# Side-chain substitutions in a minibinder against a DUF4019 protein

A surface rich in phenylalanine poses a problem of fit: its rings offer little to hydrogen-bond with, so a partner must bury them without crowding them. The DUF4019 domain-containing protein from *Luteolibacter* presents such a site, bordered by small and polar residues.

Target sequence: MKTNFLALPLAAATALVCSCQEVKMKVETAGDAAFARKTFESLARGDQAVSADIDWKTLKSFGTDVGAAYVVMASEEDQRRFREGFITQFSSAFQTAGGKVEAFGGWKVIEHDATHTVVTAVSPDKILRITVNERDGKERVSGFGVTPL

Starting minibinder, 93 residues: MSKKLKKLLKKQIKEIKKLYEKNEENREIAEKRAYILYQIFENTNDDDEAIEKLEKLEKNEEEYLKEYADEDSSEFKEIFAGYFPALIFFDPD

Folding the sequences together gives this model.
């Protein structure tokens, strides 16, 4: 009997493993761009429910370490007021400035590893960069940044 | 918000964005100007009062900046974590 029978099982097993890994990566990253977009849009609207989708303890917002300031606040009530204020301030300023969520498109994952995913969106003059972390099976936004085009 | 107030505010935002884009020294000035805008709107509920303050700011910018010159820049960033970036980074066109 020829060794071709052994080659077929090995090739099939290799192809199957590659397919499963590729599908898993597509599933794991397919939602990250949509999650980042939804979180940004909710924040722009001032929807307080978005607070659950932000990792406040690690948040870095446009060069500011929000998380470092947040964790040392005197009480849970101060932290709650900060979270509510952040969302209200962001929404108020975004709308007052004439910001439009529709100006940002091309939402895609550009980096990912075991704990962090980076999503970008593009407007005519800037690139929005959103960092998503994963902890205990939950995705939360942990960073916002912008670079000029 | 009244039409006049929006116009004055948009002018301030445009100037702050220009300053932010020039260099690091002007970035600090831009941050302080955004803080002044935050203080105006936080402490004012009347469009006419806000207009008066923005008109005074426009005429007396250097005096206002001197008043806030000694504040810690990290404090500005902590206070503005939501306000500053939304004010200047997401202004379309």
């Amino acid at each position: 009997m020829k060794t071709n029978f052994l080659a077929l099982p090995l090739a099939a097993a290799t192809a199957l493993v590659c397919s499963c890994q590729e599908v898993k990566m597509k599933v794991e990253t397919a939602g990250d761009a949509a999650f980042a977009r939804k979180t940004f849009e909710s924040l722009a609207r001032g929807d307080q429910a978005v607070s659950a989708d932000i990792d406040w303890k690690t948040l870095k917002s446009f060069g500011t370490d929000v998380g470092a300031a947040y964790v040392v606040m005197a009480s849970e009530e101060d932290q709650r007021r900060f979270r509510e204020g952040f969302i209200t301030q962001f929404s108020s300023a975004f709308q007052t400035a004439g910001g439009k969520v529709e100006a940002f498109g091309g939402w895609k994952v550009i980096e990912h590893d075991a704990t962090h995913t980076v999503v970008t969106a593009v407007s005519p003059d800037k690139i929005l960069r959103i960092t998503v972390n994963e902890r205990d099976g939950k995705e939360r936004v942990s960073g916002f940044g912008v670079t000029p085009l | 918000m009244s039409k006049k107030l929006k116009k004055l505010l948009k002018k301030q935002i445009k100037e702050i964005k220009k300053l932010y884009e020039k260099n690091e020294e002007n970035r600090e000035i831009a941050e302080k100007r955004a803080y002044i805008l935050y203080q105006i709107f936080e402490n004012t509920n009347d469009d006419d009062e806000a207009i008066e303050k923005l008109e005074k700011l426009e005429k007396n910018e250097e005096e206002y900046l001197k008043e806030y010159a000694d504040e810690d820049s990290s404090e500005f960033k902590e206070i503005f974590a939501g306000y500053f970036p939304a004010l200047i980074f997401f202004d379309p066109d």

The binder engages mainly through its fourth helix. All structures and binding outcomes here are computed, and none is measured. Each mutant is made from, and compared with, the template, meaning the best design so far. Substitutions always refer to the binder.

## p.Gly82Phe + p.Tyr83Met

In helix 4, binder Gly82 grazes target Phe86, Gln89 and Phe90, while binder Tyr83 rests against target Gln89 and Ala93. The pair is likely a large setback to predicted binding. No reliable pose emerges. A ring may not fit where glycine sits, although the lost tyrosine could also matter.

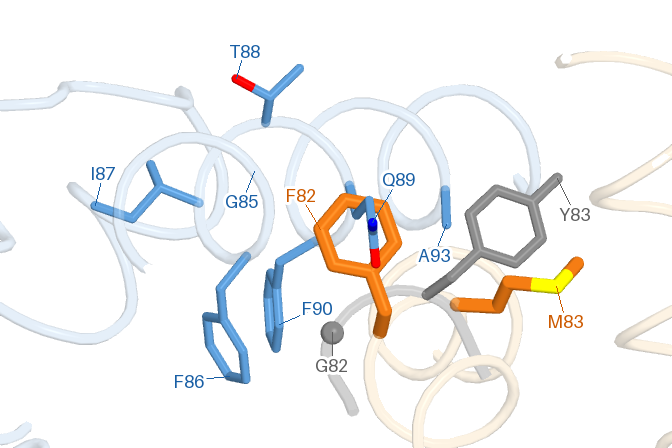
The p.Gly82Phe + p.Tyr83Met mutant overlaid on the template pose near target Phe86, Gln89 and Phe90, with old side chains gray, new ones orange and target residues blue. These views use one predicted model apiece and draw its polar contacts as dashes; a bond that most other predictions lack is treated as absent in the text.

## p.Lys17Asp + p.Leu87Ile

Binder Lys17, in helix 1, has no stable contact, and binder Leu87, in helix 4, brushes target Ala93 and Ala97. For this mutant, predicted binding deteriorates sharply. The binder cannot be placed confidently; either charge reversal or β-branching within a helix could be responsible.

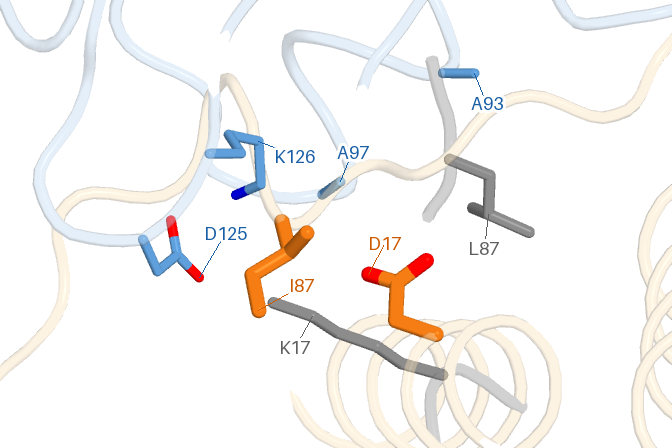
The p.Lys17Asp + p.Leu87Ile mutant overlaid on the template pose, with target Ala93, Ala97, Asp125 and Lys126.

## p.Pro85Phe + p.Pro92Glu

Binder Pro85, in helix 4, lies against target Phe62, and binder Pro92, in the terminal loop, against target Gly98. Relative to the template, the pair greatly weakens the modelled association. No dependable pose remains. Both substitutions remove a backbone constraint, and this mutant alone cannot separate their effects.

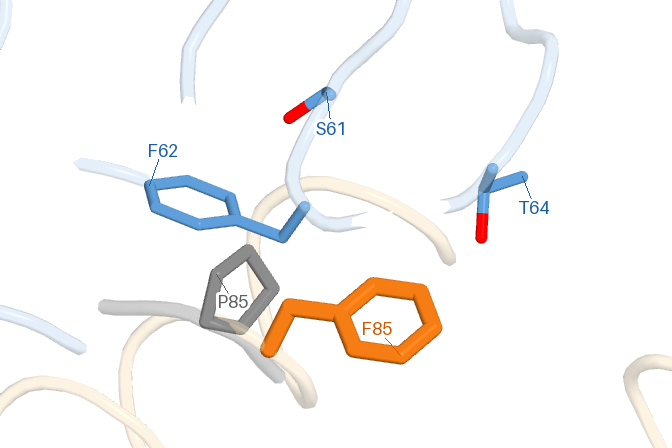
The p.Pro85Phe substitution beside target Ser61, Phe62 and Thr64.

## p.Phe90Asn + p.Asp93Ile

Binder Phe90, in helix 4, nestles among target Phe40, Phe62, Phe94, Phe104, Leu128 and Val146; the binder's terminal Asp93 has no steady partner. With these substitutions, the binder is predicted to hold the target far less firmly. Its placement becomes uncertain, plausibly because a small polar amide cannot replace a ring in a hydrophobic pocket.

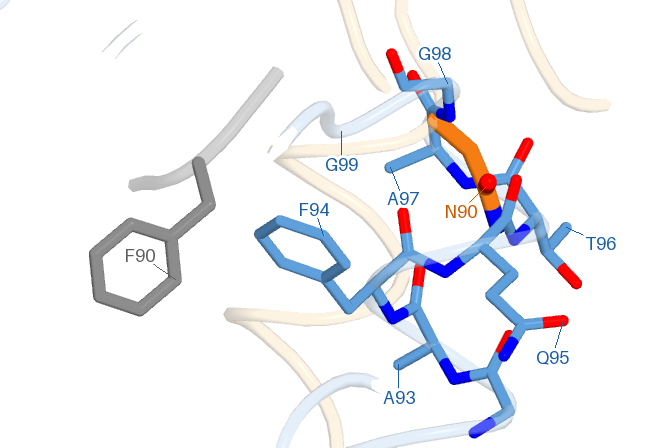
The p.Phe90Asn substitution overlaid on the template pose, near target Ala93, Phe94 and Ala97.

## p.Phe41Leu + p.Pro92Glu

Binder Phe41, in helix 2, makes no lasting contact, while binder Pro92 meets target Gly98. For this pair, the computed verdict is strongly favorable, and the mutant becomes the template.

Binder Glu92 forms a backbone-to-backbone hydrogen bond with target Ala97 and lies along target Gly98, Gly99 and Lys100. Binder Leu41 grazes target Thr96, and binder Leu87 settles against target Ala93. Replacing proline frees the backbone and supplies an amide hydrogen, which may help, though neither substitution is isolated. Since Glu92 is acceptable here, p.Pro85Phe becomes the likelier cause of the earlier loss.

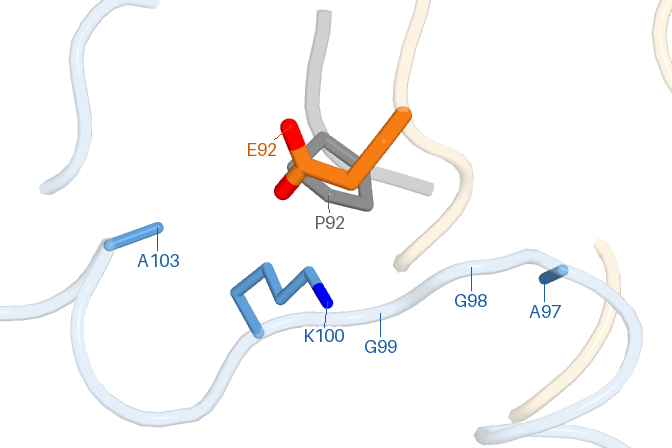
The p.Pro92Glu substitution beside target Ala97, Gly98, Gly99 and Lys100.

## p.Gly82Tyr + p.Pro85Leu

Binder Gly82 lightly touches target Phe86 and Phe90, and binder Pro85 contacts target Phe62. Predicted affinity is greatly diminished versus the template. No trustworthy pose results. Both residues grow, which may hold helix 4 away from the aromatic surface.

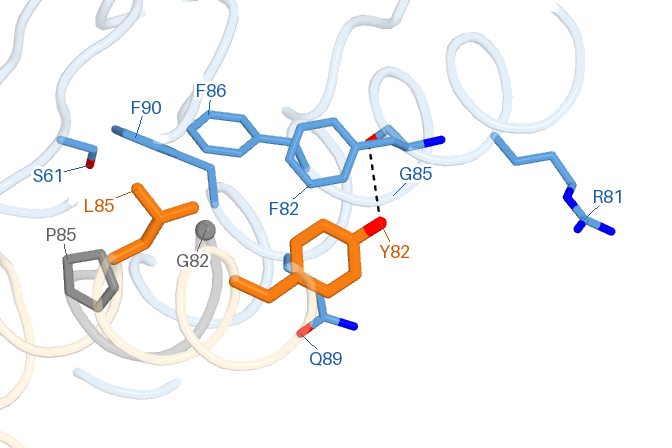
The p.Gly82Tyr + p.Pro85Leu substitutions near target Ser61, Phe86, Gln89 and Phe90.

## p.Tyr38Asn + p.Gly82Trp

Binder Tyr38, in helix 2, just reaches target Gln89, as binder Gly82 does target Phe86 and Phe90. This pair is likely a major setback to modelled binding. The pose is again unresolved. Every aromatic replacement of Gly82 accompanies a loss, suggesting a lack of room, although each comes with another substitution.

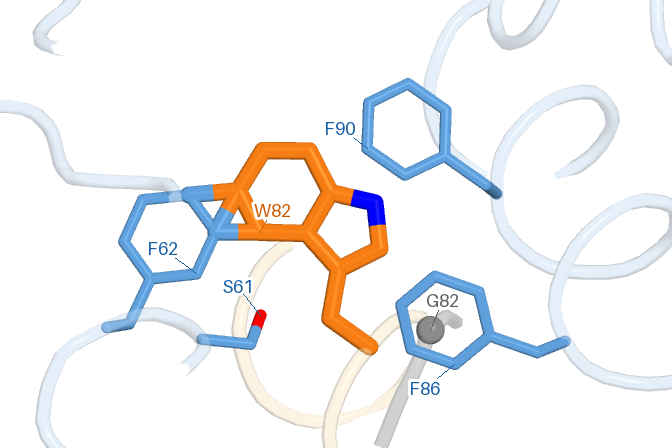
The p.Gly82Trp substitution among target Ser61, Phe62, Phe86 and Phe90.

## p.Ala81Thr + p.Leu87Phe

Binder Ala81, in helix 4, touches target Phe82 and Phe86 and hydrogen-bonds through its backbone to target Ser61. Binder Leu87 contacts target Ala93 and Thr96. For this mutant, computed binding deteriorates greatly.

Binder Thr81 keeps the hydrogen bond but exchanges target Phe82 for Val66, while binder Phe87 meets target Thr96 and Ala97. Helix 1 loses its packing on those last two residues. Threonine's polar, β-branched side chain may suit a helical position facing aromatic rings poorly.

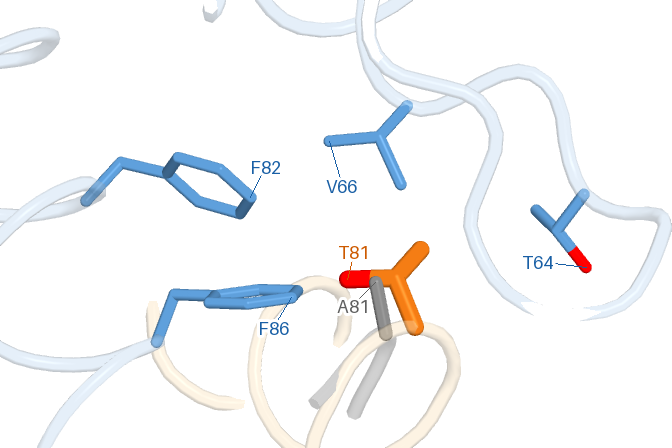
The p.Ala81Thr substitution with target Thr64, Val66, Phe82 and Phe86.

## p.Tyr83Val + p.Phe89Tyr

Binder Tyr83 lies against target Gln89 and Ala93, and binder Phe89, also in helix 4, against target Phe62 and Val146. Relative to the template, the pair greatly weakens the predicted association.

Both positions keep their partners, and binder Tyr89 adds a backbone hydrogen bond to target Lys126, so these contacts do not explain the loss. Valine's low helix propensity or burial of the new hydroxyl might contribute.

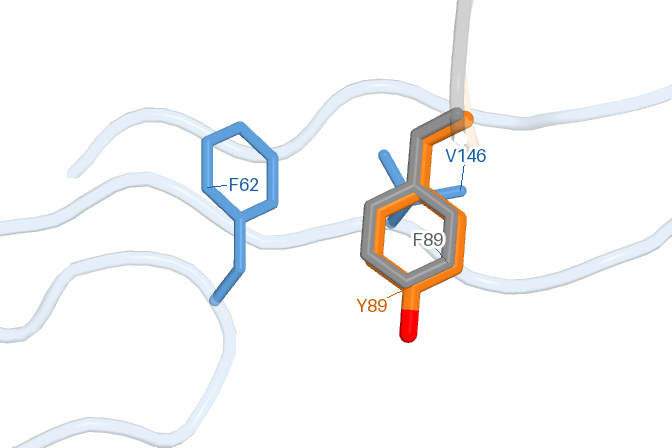
The p.Phe89Tyr substitution beside target Phe62 and Val146.

## p.Leu87Phe + p.Asp91Tyr

Binder Leu87 contacts target Ala93 and Thr96, while Asp91 in the binder's terminal loop skims target Ala97. With this pair, the binder is expected to hold the target about as firmly, and the template stays.

Both new rings touch target Ala97, and binder Phe87 also meets target Thr96. This apparent tolerance of Phe87 points to p.Ala81Thr as the earlier liability.

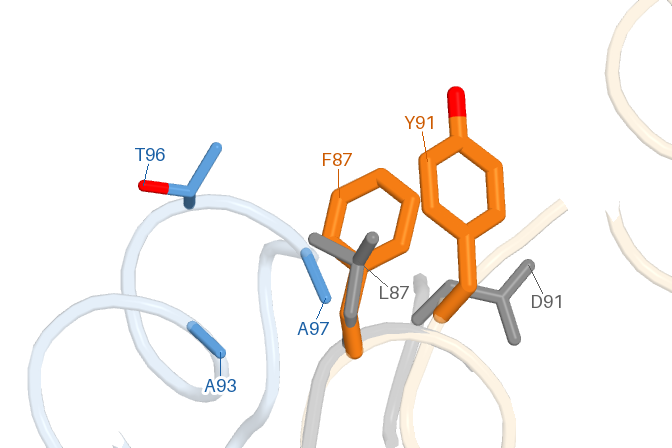
The p.Leu87Phe + p.Asp91Tyr substitutions with target Ala93, Thr96 and Ala97.

## p.Leu8Glu + p.Asn23Ser

Neither binder Leu8, in helix 1, nor binder Asn23, in a loop, steadily touches the target. The predicted binding verdict is favorable, and this mutant becomes the template.

The new residues make no steady contact either. Elsewhere, binder Lys17 hydrogen-bonds to the backbone of target Phe62, and binder Tyr20 and Lys77 reach target Thr64 and Phe82 respectively, while binder Leu9, Ile13 and Leu87 lose contacts. The effect is presumably indirect, but similar shifts occur in the preceding, neutral mutant, so they do not suffice to explain it.

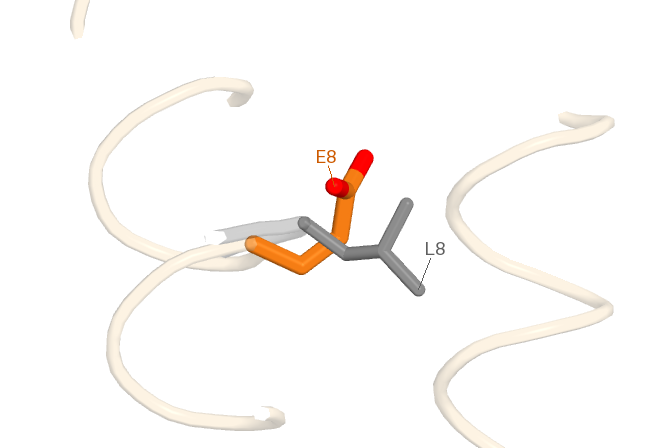
The p.Leu8Glu substitution, with the old binder overlaid on the new pose and no target residue close enough to draw.

## p.Phe90Leu

Binder Phe90 occupies the pocket of target Phe40, Phe62, Phe90, Phe94, Phe104, Leu128 and Val146. With leucine there, modelled affinity is greatly diminished versus the template.

Binder Leu90 touches only target Ala97, while binder Ile88 takes up contact with target Phe62 and Val146. This single substitution suggests that hydrophobicity alone is insufficient and that the pocket needs the ring's size and flat shape.

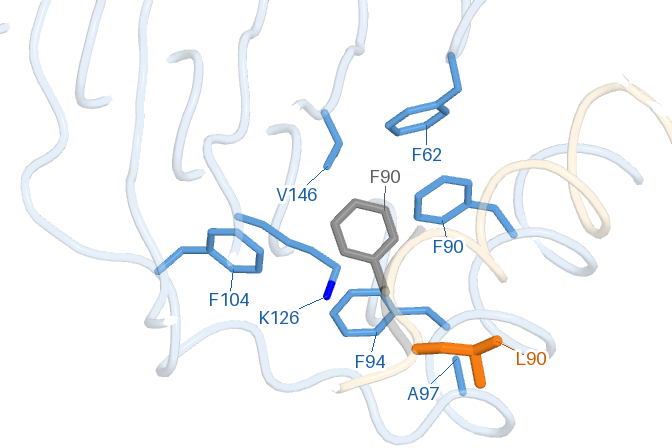
The p.Phe90Leu substitution with target Phe62, Phe90, Phe94, Ala97 and Val146.

## p.Lys17His

Binder Lys17 hydrogen-bonds to the backbone of target Phe62. The substitution is likely a wash for predicted binding and is not carried forward. Binder His17 only brushes target Phe62 and Thr64, implying that the lost bond contributes little, perhaps because water competes for it.

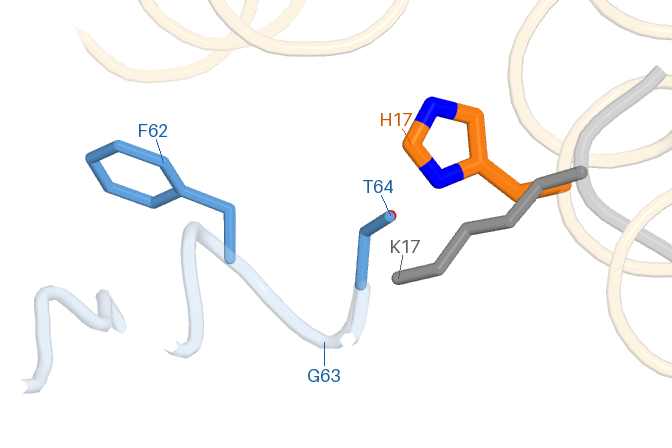
The p.Lys17His substitution beside target Phe62, Gly63 and Thr64.

## p.Ala81Met

Binder Ala81 contacts target Phe82 and Phe86, with a backbone hydrogen bond to target Ser61. For this mutant, predicted binding improves, making it the template.

Binder Met81 no longer shows that bond, but keeps both aromatic partners and extends to target Thr64, Val66 and Ala69. Its flexible, unbranched, nonpolar chain probably fills space that neither alanine nor threonine can.

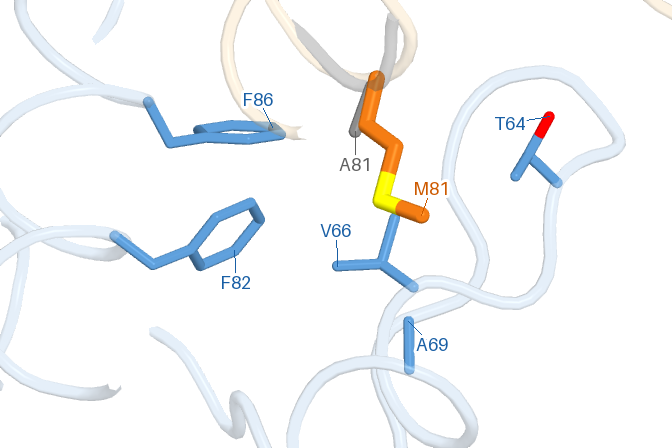
The p.Ala81Met substitution among target Thr64, Val66, Ala69, Phe82 and Phe86.

## p.Glu78Ala + p.Phe90Leu

Binder Glu78, in helix 4, rests on target Phe82 and Gly85, while binder Phe90 fills the aromatic pocket. Relative to the template, the pair greatly weakens the computed association.

Binder Ala78 retains both partners. Binder Leu90 again loses the pocket contacts, instead touching target Ala97 and making a backbone hydrogen bond to target Lys126. Given its effect alone, p.Phe90Leu probably accounts for much of the loss.

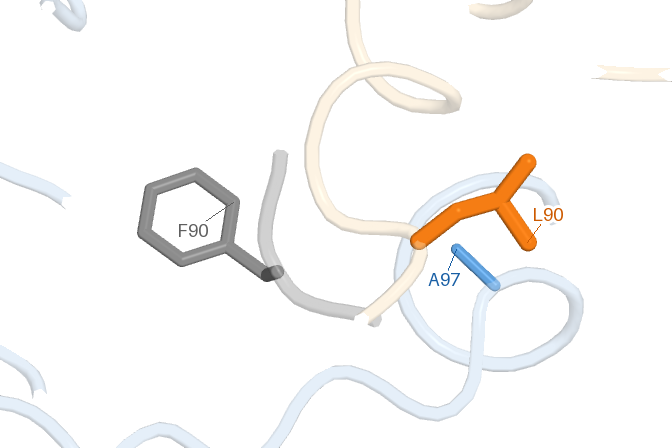
The p.Phe90Leu substitution near target Ala97, with the old binder overlaid on the new pose.

## p.Ser74Val + p.Tyr83Trp

Binder Ser74, in helix 4, grazes target Arg81, and binder Tyr83 contacts target Gln89 and Ala93. With this pair, the binder is predicted to hold the target much less firmly.

Binder Val74 meets target Asp78, Arg81 and Phe82, binder Trp83 keeps the tyrosine's partners, and binder Lys77 loses target Met73. The contacts give no clear cause; valine beside charged residues and the bulkier indole are both candidates.

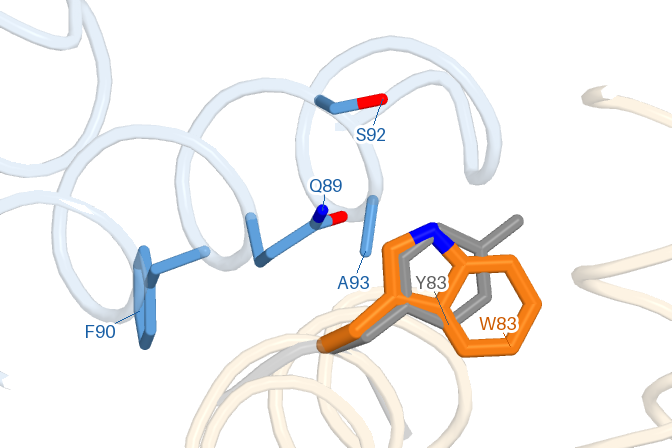
The p.Tyr83Trp substitution with target Gln89, Phe90, Ser92 and Ala93.

## The resulting design and the target's preferences

The best design is p.Leu8Glu + p.Asn23Ser + p.Phe41Leu + p.Ala81Met + p.Pro92Glu. It is predicted to bind far better than the starting minibinder, through a confidently modelled interface.

Final sequence: MSKKLKKELKKQIKEIKKLYEKSEENREIAEKRAYILYQILENTNDDDEAIEKLEKLEKNEEEYLKEYADEDSSEFKEIFMGYFPALIFFDED

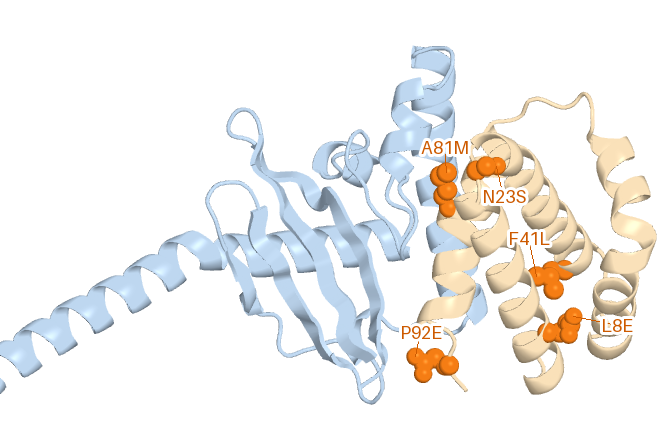
The final complex, with the target pale blue, the binder pale orange and side chains that differ from the start as orange spheres.

The predictions favor an interface carried by binder helix 4. The clearest preferences are phenylalanine at position 90, filling the target's aromatic pocket, and methionine at 81, reaching toward target Val66 and Ala69. Paired substitutions more tentatively support keeping binder Gly82, Tyr83, Pro85 and Phe89, and placing Glu92 where its backbone can bond to target Ala97. Binder Ala86 also contacts the aromatic surface but is untested, while positions 17, 87 and 91 tolerate some change.

The predictions disfavor leucine or asparagine at binder position 90, large side chains at 82 and 85, and probably threonine at 81. Overall, they favor nonpolar bulk where the target has room for it and compact residues where the helix approaches closely.